Side-chain substitutions in a minibinder for an MmcB family protein

The target is an MmcB family DNA repair protein from Bacteroidota, possibly a single domain of it.

Target sequence: MFETELDMSLKFEQYLKANFGSTFIKECQGLFGVPDFLFYVKQKKETSVIAFELKLKNWQRAAKQAFRYKMFSNTSYVVLPEATVGNALANIELFQKYNIGLAKFDMNGSFAILFKPKPTLPYSEELNKKVLSSVDFSRKRTRNAGVFFD

Starting binder sequence: MVKEIQKRIKVIDDAQTAKELRAAGKDLKKLVDRSVKEVRAEAKKKGKDPSPMAKLLLALLEALQKFIRKLLEN

Predicted complex (target, then binder):
């Protein structure tokens, strides 16, 4: 369906903007990992952080990367195309065990959460503070993004 | 130090079996534990507050220790 990860990423960026808001950083550079998207959700006086890792096929690599991003994020999701998500679904126990989200996304802009992780505190409070302080989205809105946490 | 850690993380990401993942995790643990000791020892020798970069590096290394612990917990 998607020909490249770049094609998928561009469509997903448009989807996030249209449905949830523009409070995200693409390919946030870090010493030990770069999530494809780091989305900031404002709720009352708190800001929660979602990491999204997009892959065309390799769900196992994506899951390990998403698990590592929990060092600074409250939740992490692996996002796969409809055409390839079946292998991850067959191994949903790993996502449940490590509390990693699983979602599908297709070229039509159709997005569905297949497993929603329980929100947790990031493994490192210091890294989370660094990630939160590196941006200023105070004047921007998020909407409907509670669906990733509930 | 950083490049070596990045190479070990790639081994974890590329692991295809639970045995490979556990072995890679143990190798990374040894490297990160040694790296934390080295960074702390260097800061102690200089006898002053660590630089902002050294503080960030230590935070990253300590976060990696927690990640590895959770990875190997099972």

All structures and binding outcomes here are computed predictions, not experimental measurements.

1. The first candidate carries K46Q, in binder helix 2, where the lysine makes no lasting contact with the target. Predicted affinity is essentially unchanged. The glutamine also stays clear of the target, which probably explains why losing the charge matters little. The starting design remains the baseline.

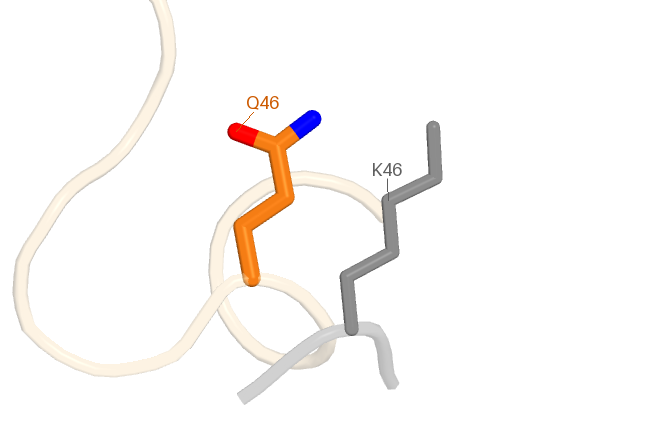
K46Q, with the old binder overlaid on the new pose and no target residue nearby; close-ups show old side chains in gray, new ones in orange and target residues in blue. These views use one predicted model apiece and draw its polar contacts as dashes; the text follows the consensus of the predictions, so the two can differ.

2. D14A and K66Y are made together. In binder helix 1, D14 forms a salt bridge with target R61; in helix 3, K66 rests against target Y123 and hydrogen-bonds to its backbone. The pair produces much looser predicted binding than the baseline, and the binder cannot be placed reliably. Alanine cannot keep the salt bridge, though the tyrosine may also contribute.

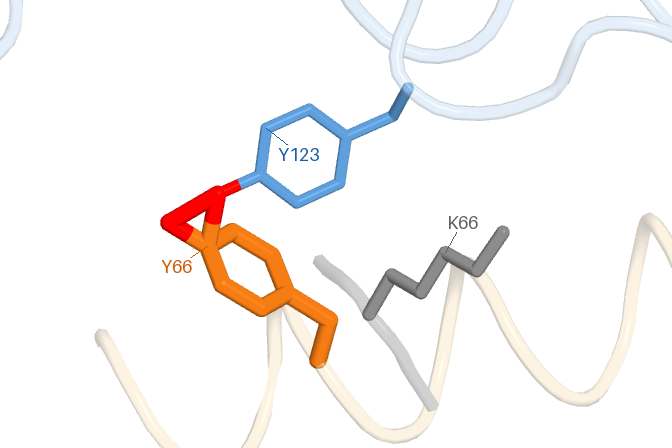
K66Y beside target Y123.

3. The next candidate combines I12R and F67W. The backbone of binder I12 hydrogen-bonds to target K64, while binder F67 lies against the target's F67, R68 and M71. These substitutions seem to strongly disfavor complex formation in the prediction, leaving no dependable arrangement. Arginine adds positive charge near a lysine, and tryptophan may be too large for the phenylalanine's site.

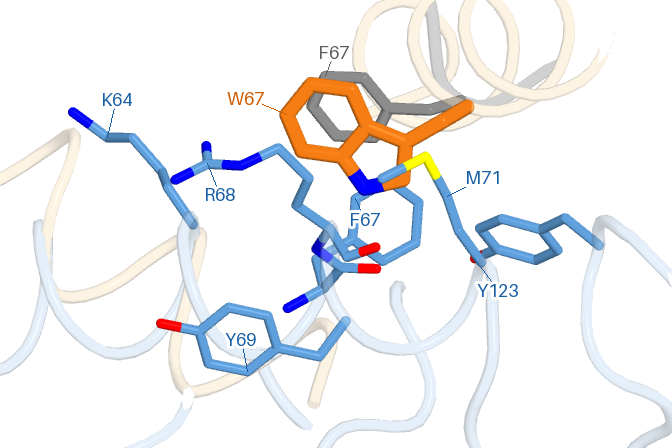
F67W overlaid on the earlier pose, with target residues including F67, R68 and M71.

4. L64Y replaces a binder helix 3 leucine that touches target F32 and M71. The mutant is expected to bind less avidly than the baseline. Tyrosine keeps those contacts, reaches target R68 and hydrogen-bonds to the F32 backbone, and binder V2 now meets F32. The added contacts do not explain the decline; perhaps a rigid ring with a hydroxyl suits this greasy site less well than leucine.

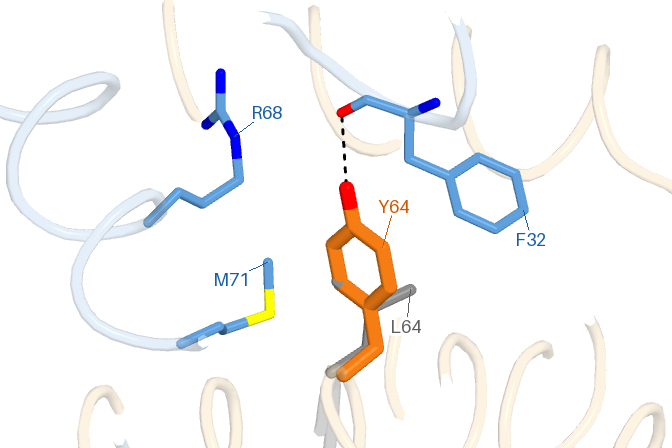
L64Y among target F32, R68 and M71.

5. D13H is paired with K70E. Binder D13 touches target R61, forms a salt bridge with R68 and hydrogen-bonds through its backbone to K64; binder K70 lies along target F67 and Y123. Predicted affinity turns out far lower, with no well-defined complex. Histidine gives up a negative charge among basic residues, and glutamate offers the aromatic rings less hydrocarbon than lysine does. Either could be responsible.

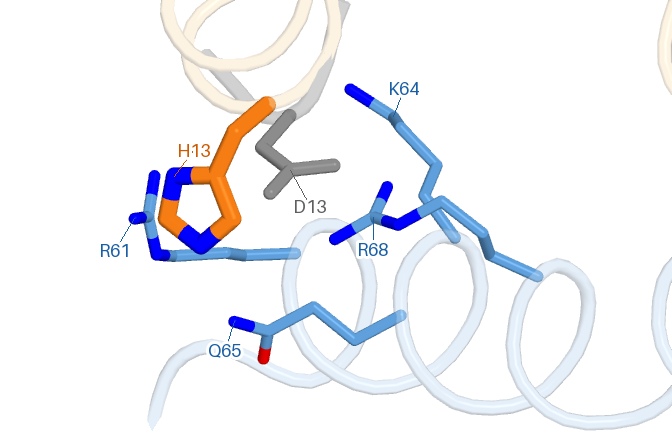
D13H overlaid on the earlier pose, with target R61, K64, Q65 and R68.

6. I9Y and L64M alter binder residues that share target F32, with I9 also touching R68 and L64 touching M71. Compared with the baseline, they produce far looser modelled binding. The binder's position becomes uncertain, possibly because exchanging both branched side chains spoils the fit around F32.

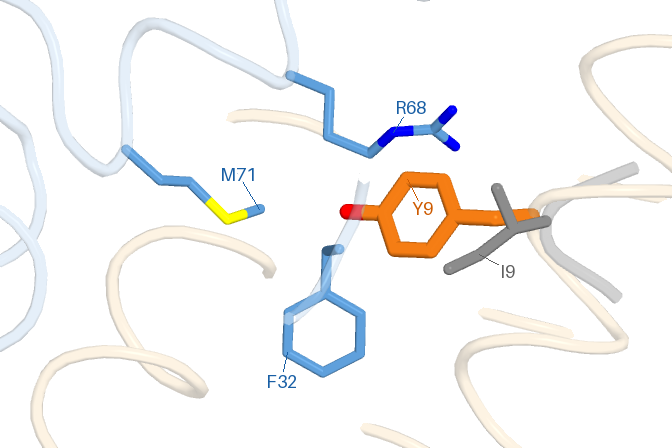
I9Y near target F32, R68 and M71.

7. N74A changes the binder's last residue, which sits in a loop against target K97. It seems to leave predicted complex formation about as it was. Alanine still meets K97 and also touches target Y98, so the amide appears dispensable. The baseline is kept.

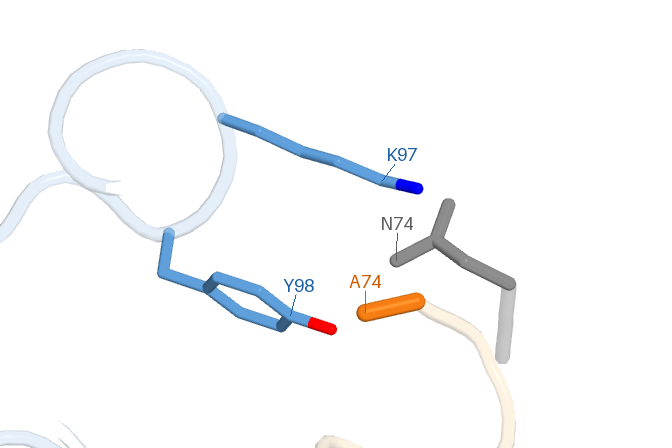
N74A beside target K97 and Y98.

8. This candidate carries I9M and K66R, replacing the binder isoleucine against target F32 and R68 and the lysine against target Y123. It should bind far less avidly than the baseline, according to the model, which finds no convincing placement. Both substitutions look conservative, but methionine loses isoleucine's compact branching and arginine has a broader charged tip. Their effects cannot be separated.

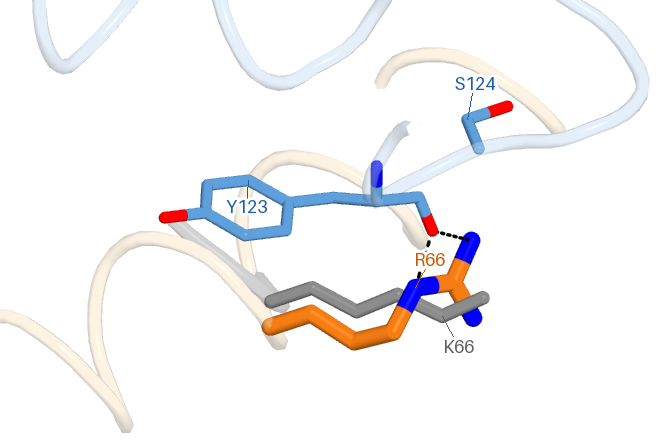
K66R near target Y123 and S124.

9. V11P is combined with K66I. In binder helix 1, V11 has no persistent target contact; K66 touches target Y123 and bonds to its backbone. Predicted affinity turns out higher, and this candidate becomes the baseline. I66 keeps the contact without the hydrogen bond, binder F67 also reaches Y123, and binder A63 loses target L127. Isoleucine may suit the tyrosine ring, but P11, although it stays off the target, could also help by shaping the end of its helix.

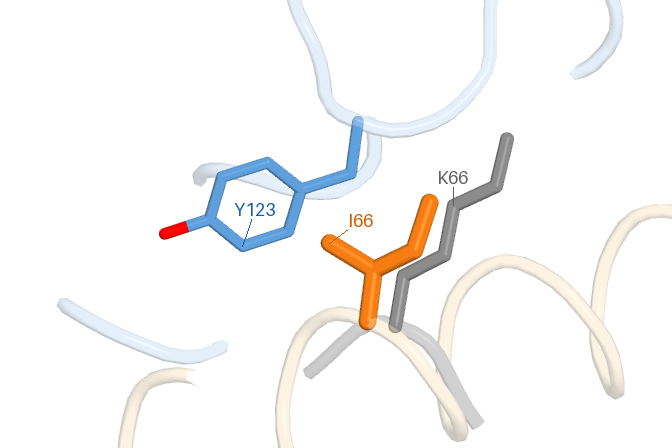
K66I beside target Y123.

10. D13W and I66W replace the binder aspartate among target R61, K64 and R68 and the new isoleucine at target Y123. They produce much looser predicted binding than the baseline, with no trustworthy pose. The salt bridge to R68 is no longer possible, and either bulky indole may crowd the interface.

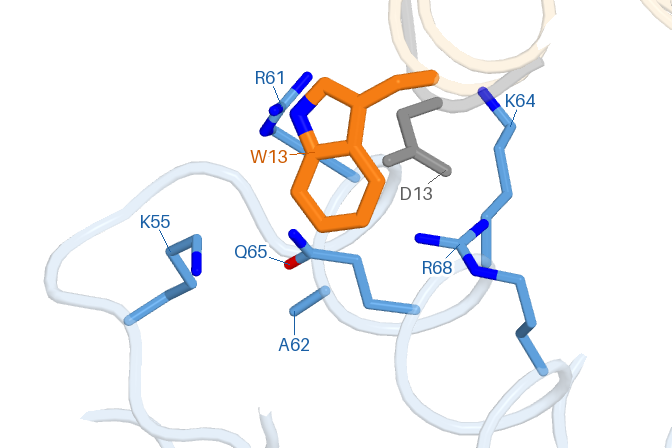
D13W overlaid on the earlier pose, with target residues including R61, K64 and R68.

11. L21Q and L56I are tested together. L21, in binder helix 2, leans on target K64, and L56, in helix 3, on target K130. The pair seems to disfavor the modelled complex relative to the baseline. Q21 hydrogen-bonds to target Y98 instead, I56 only grazes K130, and binder D13 loses its backbone bond to K64. The leucines may be useful for covering the hydrocarbon stems of these lysines.

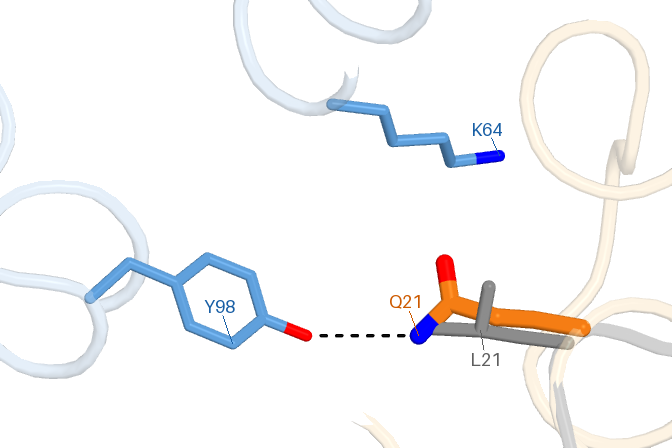
L21Q with target K64 and Y98.

12. A63M and L71M both fall in binder helix 3. A63 touches target M71, while L71 meets target F67 and Y98 and hydrogen-bonds to Y98 through its backbone. The mutant is predicted to bind much less avidly than the baseline, and its contacts cannot be assigned with confidence. A long side chain may not fit where alanine sat, although losing the leucine could matter too.

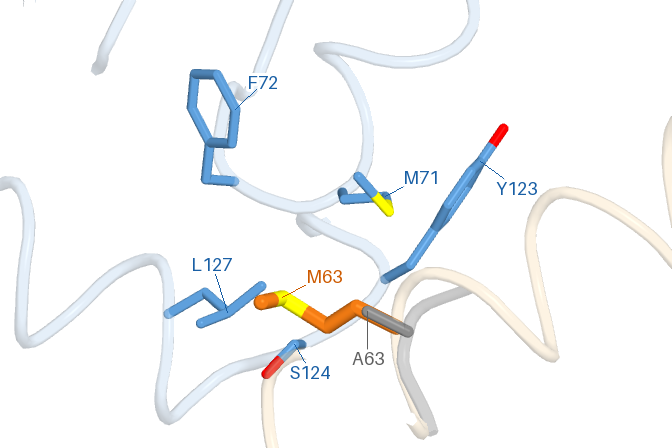
A63M overlaid on the earlier pose, with target residues including M71, Y123 and L127.

13. Q6E changes a binder helix 1 glutamine that now rests against target F32. Computed affinity turns out about the same. Glutamate has a similar shape and keeps the contact, suggesting that the charge matters little here. The baseline stands.

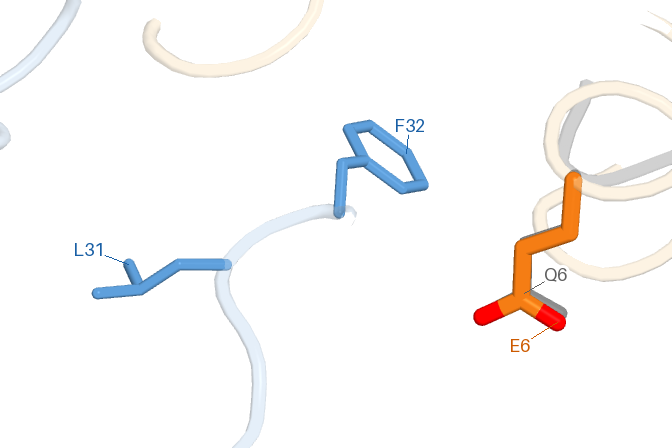
Q6E beside target L31 and F32.

14. I9F and D13Y put aromatic rings on successive turns of binder helix 1, where I9 touches target F32 and R68, and D13 engages R61, K64 and R68. They produce far looser predicted binding than the baseline, and no pose is reliable. Added bulk and the lost negative charge are both plausible causes.

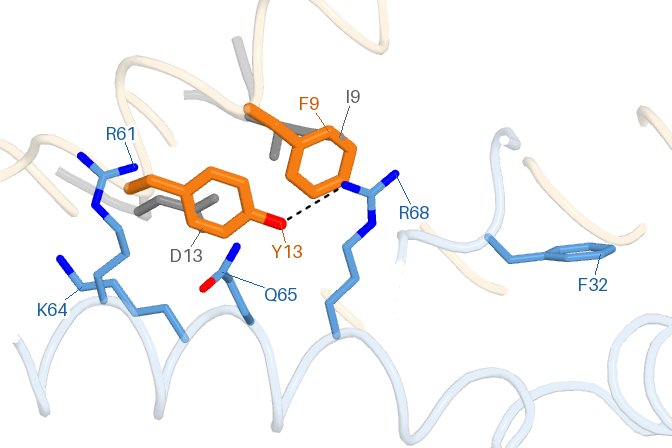
I9F and D13Y with target F32, R61, K64, Q65 and R68.

15. R34K alters a binder helix 2 residue with no regular target partner. It seems to leave the predicted complex essentially unaffected. Lysine keeps the charge and likewise stays off the interface, so little change is unsurprising. The baseline is retained.

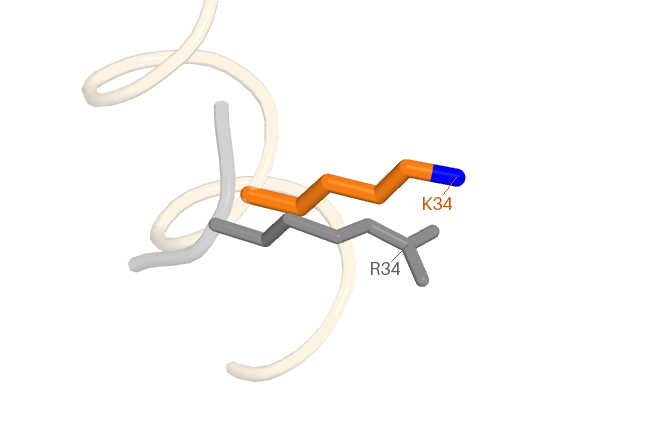
R34K, with no target residue close enough to draw.

16. Q6E returns alongside R22Q. Binder Q6 touches target F32, whereas R22, in helix 2, has no stable contact. The mutant is expected to bind more avidly and becomes the baseline. E6 keeps F32, Q22 remains unengaged, and the backbone of binder E73 gains a hydrogen bond to target K97. Since Q6E alone was neutral, the gain likely comes from R22Q or the combination, perhaps through reduced repulsion from the target's basic residues.

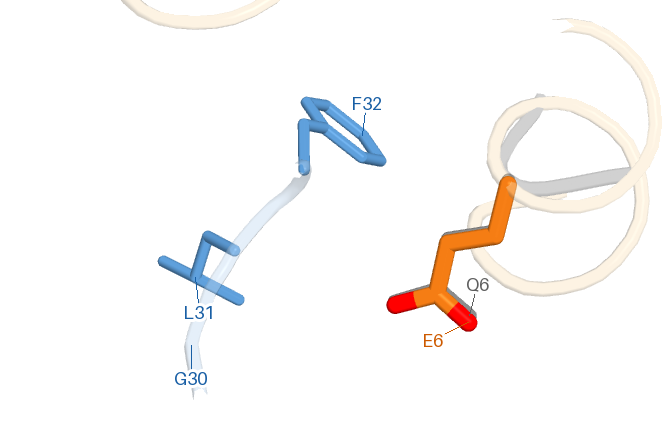
Q6E near target G30, L31 and F32.

17. M53E replaces a binder helix 3 methionine that makes no sustained contact with the target. Predicted affinity turns out higher, and the substitution joins the baseline. The contacts do not explain this: E53 gains no partner, and binder V2 loses its contact with target F32. A longer-range charge effect or a more stable helix is possible.

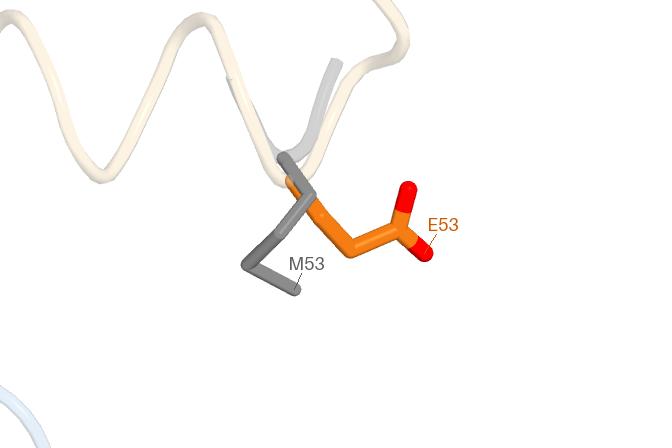
M53E, with no target residue close enough to draw.

18. I5S is combined with L21Q. Binder I5 lies against target F32, and L21 against target K64. The pair produces much looser modelled binding than the baseline, without a credible pose. Both substitutions trade hydrophobic contact for a polar group. L21Q also appeared in the milder decline of candidate 11, so uncovering F32 may add to the cost, though the backgrounds differ.

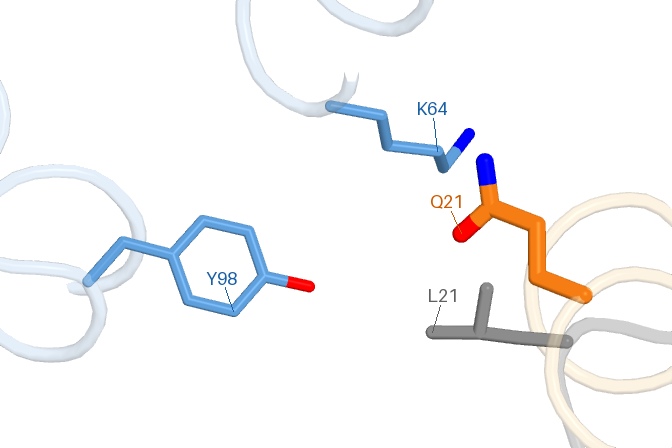
L21Q overlaid on the earlier pose, with target K64 and Y98.

19. A59I enlarges a binder helix 3 alanine that touches target E126 and L127. It seems to strongly disfavor complex formation in the prediction. Isoleucine keeps both partners, and binder A63 and N74 gain target L127 and Y98, respectively. However, binder E6 loses F32, D13 loses its backbone bond to K64, and binder F67 loses Y123. The extra bulk probably shifts the whole binder, so A59 is retained.

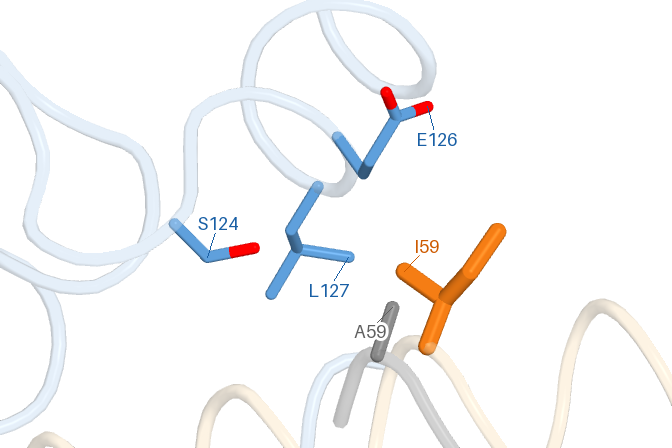
A59I beside target S124, E126 and L127.

The best design is candidate 17, which carries Q6E, V11P, R22Q, M53E and K66I. It has a confidently modelled interface and is predicted to bind far better than the starting design.

Final binder sequence: MVKEIEKRIKPIDDAQTAKELQAAGKDLKKLVDRSVKEVRAEAKKKGKDPSPEAKLLLALLEALQIFIRKLLEN

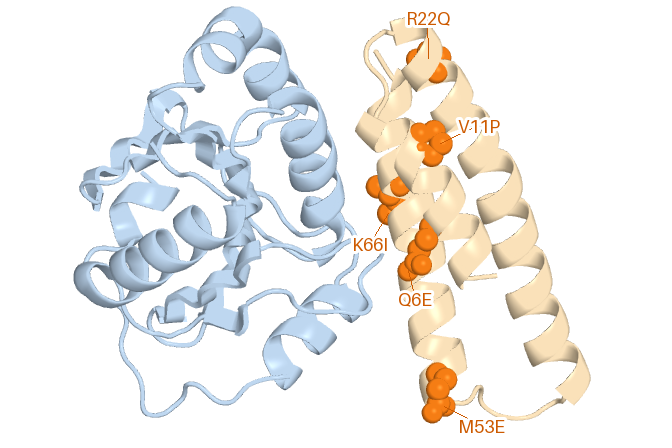
The final complex, with the target in pale blue, the binder in pale orange and the side chains that differ from the start as orange spheres.

The predictions favor a close hydrophobic fit from binder helices 1 and 3. Binder I5, I9, L60 and L64 surround target F32, and binder F67 lies across the target's F67, R68, M71 and Y123. Binder I66 and K70 also meet Y123, L71 meets target F67, and L21 and L56 rest on target K64 and K130. Beside this surface, acidic side chains at binder 13 and 14 pair with target R68 and R61. Small residues appear to suit binder 59 and 63, which face target E126, L127 and M71.

The clearest things to avoid, each tested alone, are isoleucine at binder 59 and tyrosine at 64. Every candidate that replaced binder I9 or D13 also fared far worse in the predictions, though always with a second substitution. Outside the interface, the models favor the more negative charge brought by M53E and possibly R22Q, while K46Q shows that removing a positive charge does not help everywhere.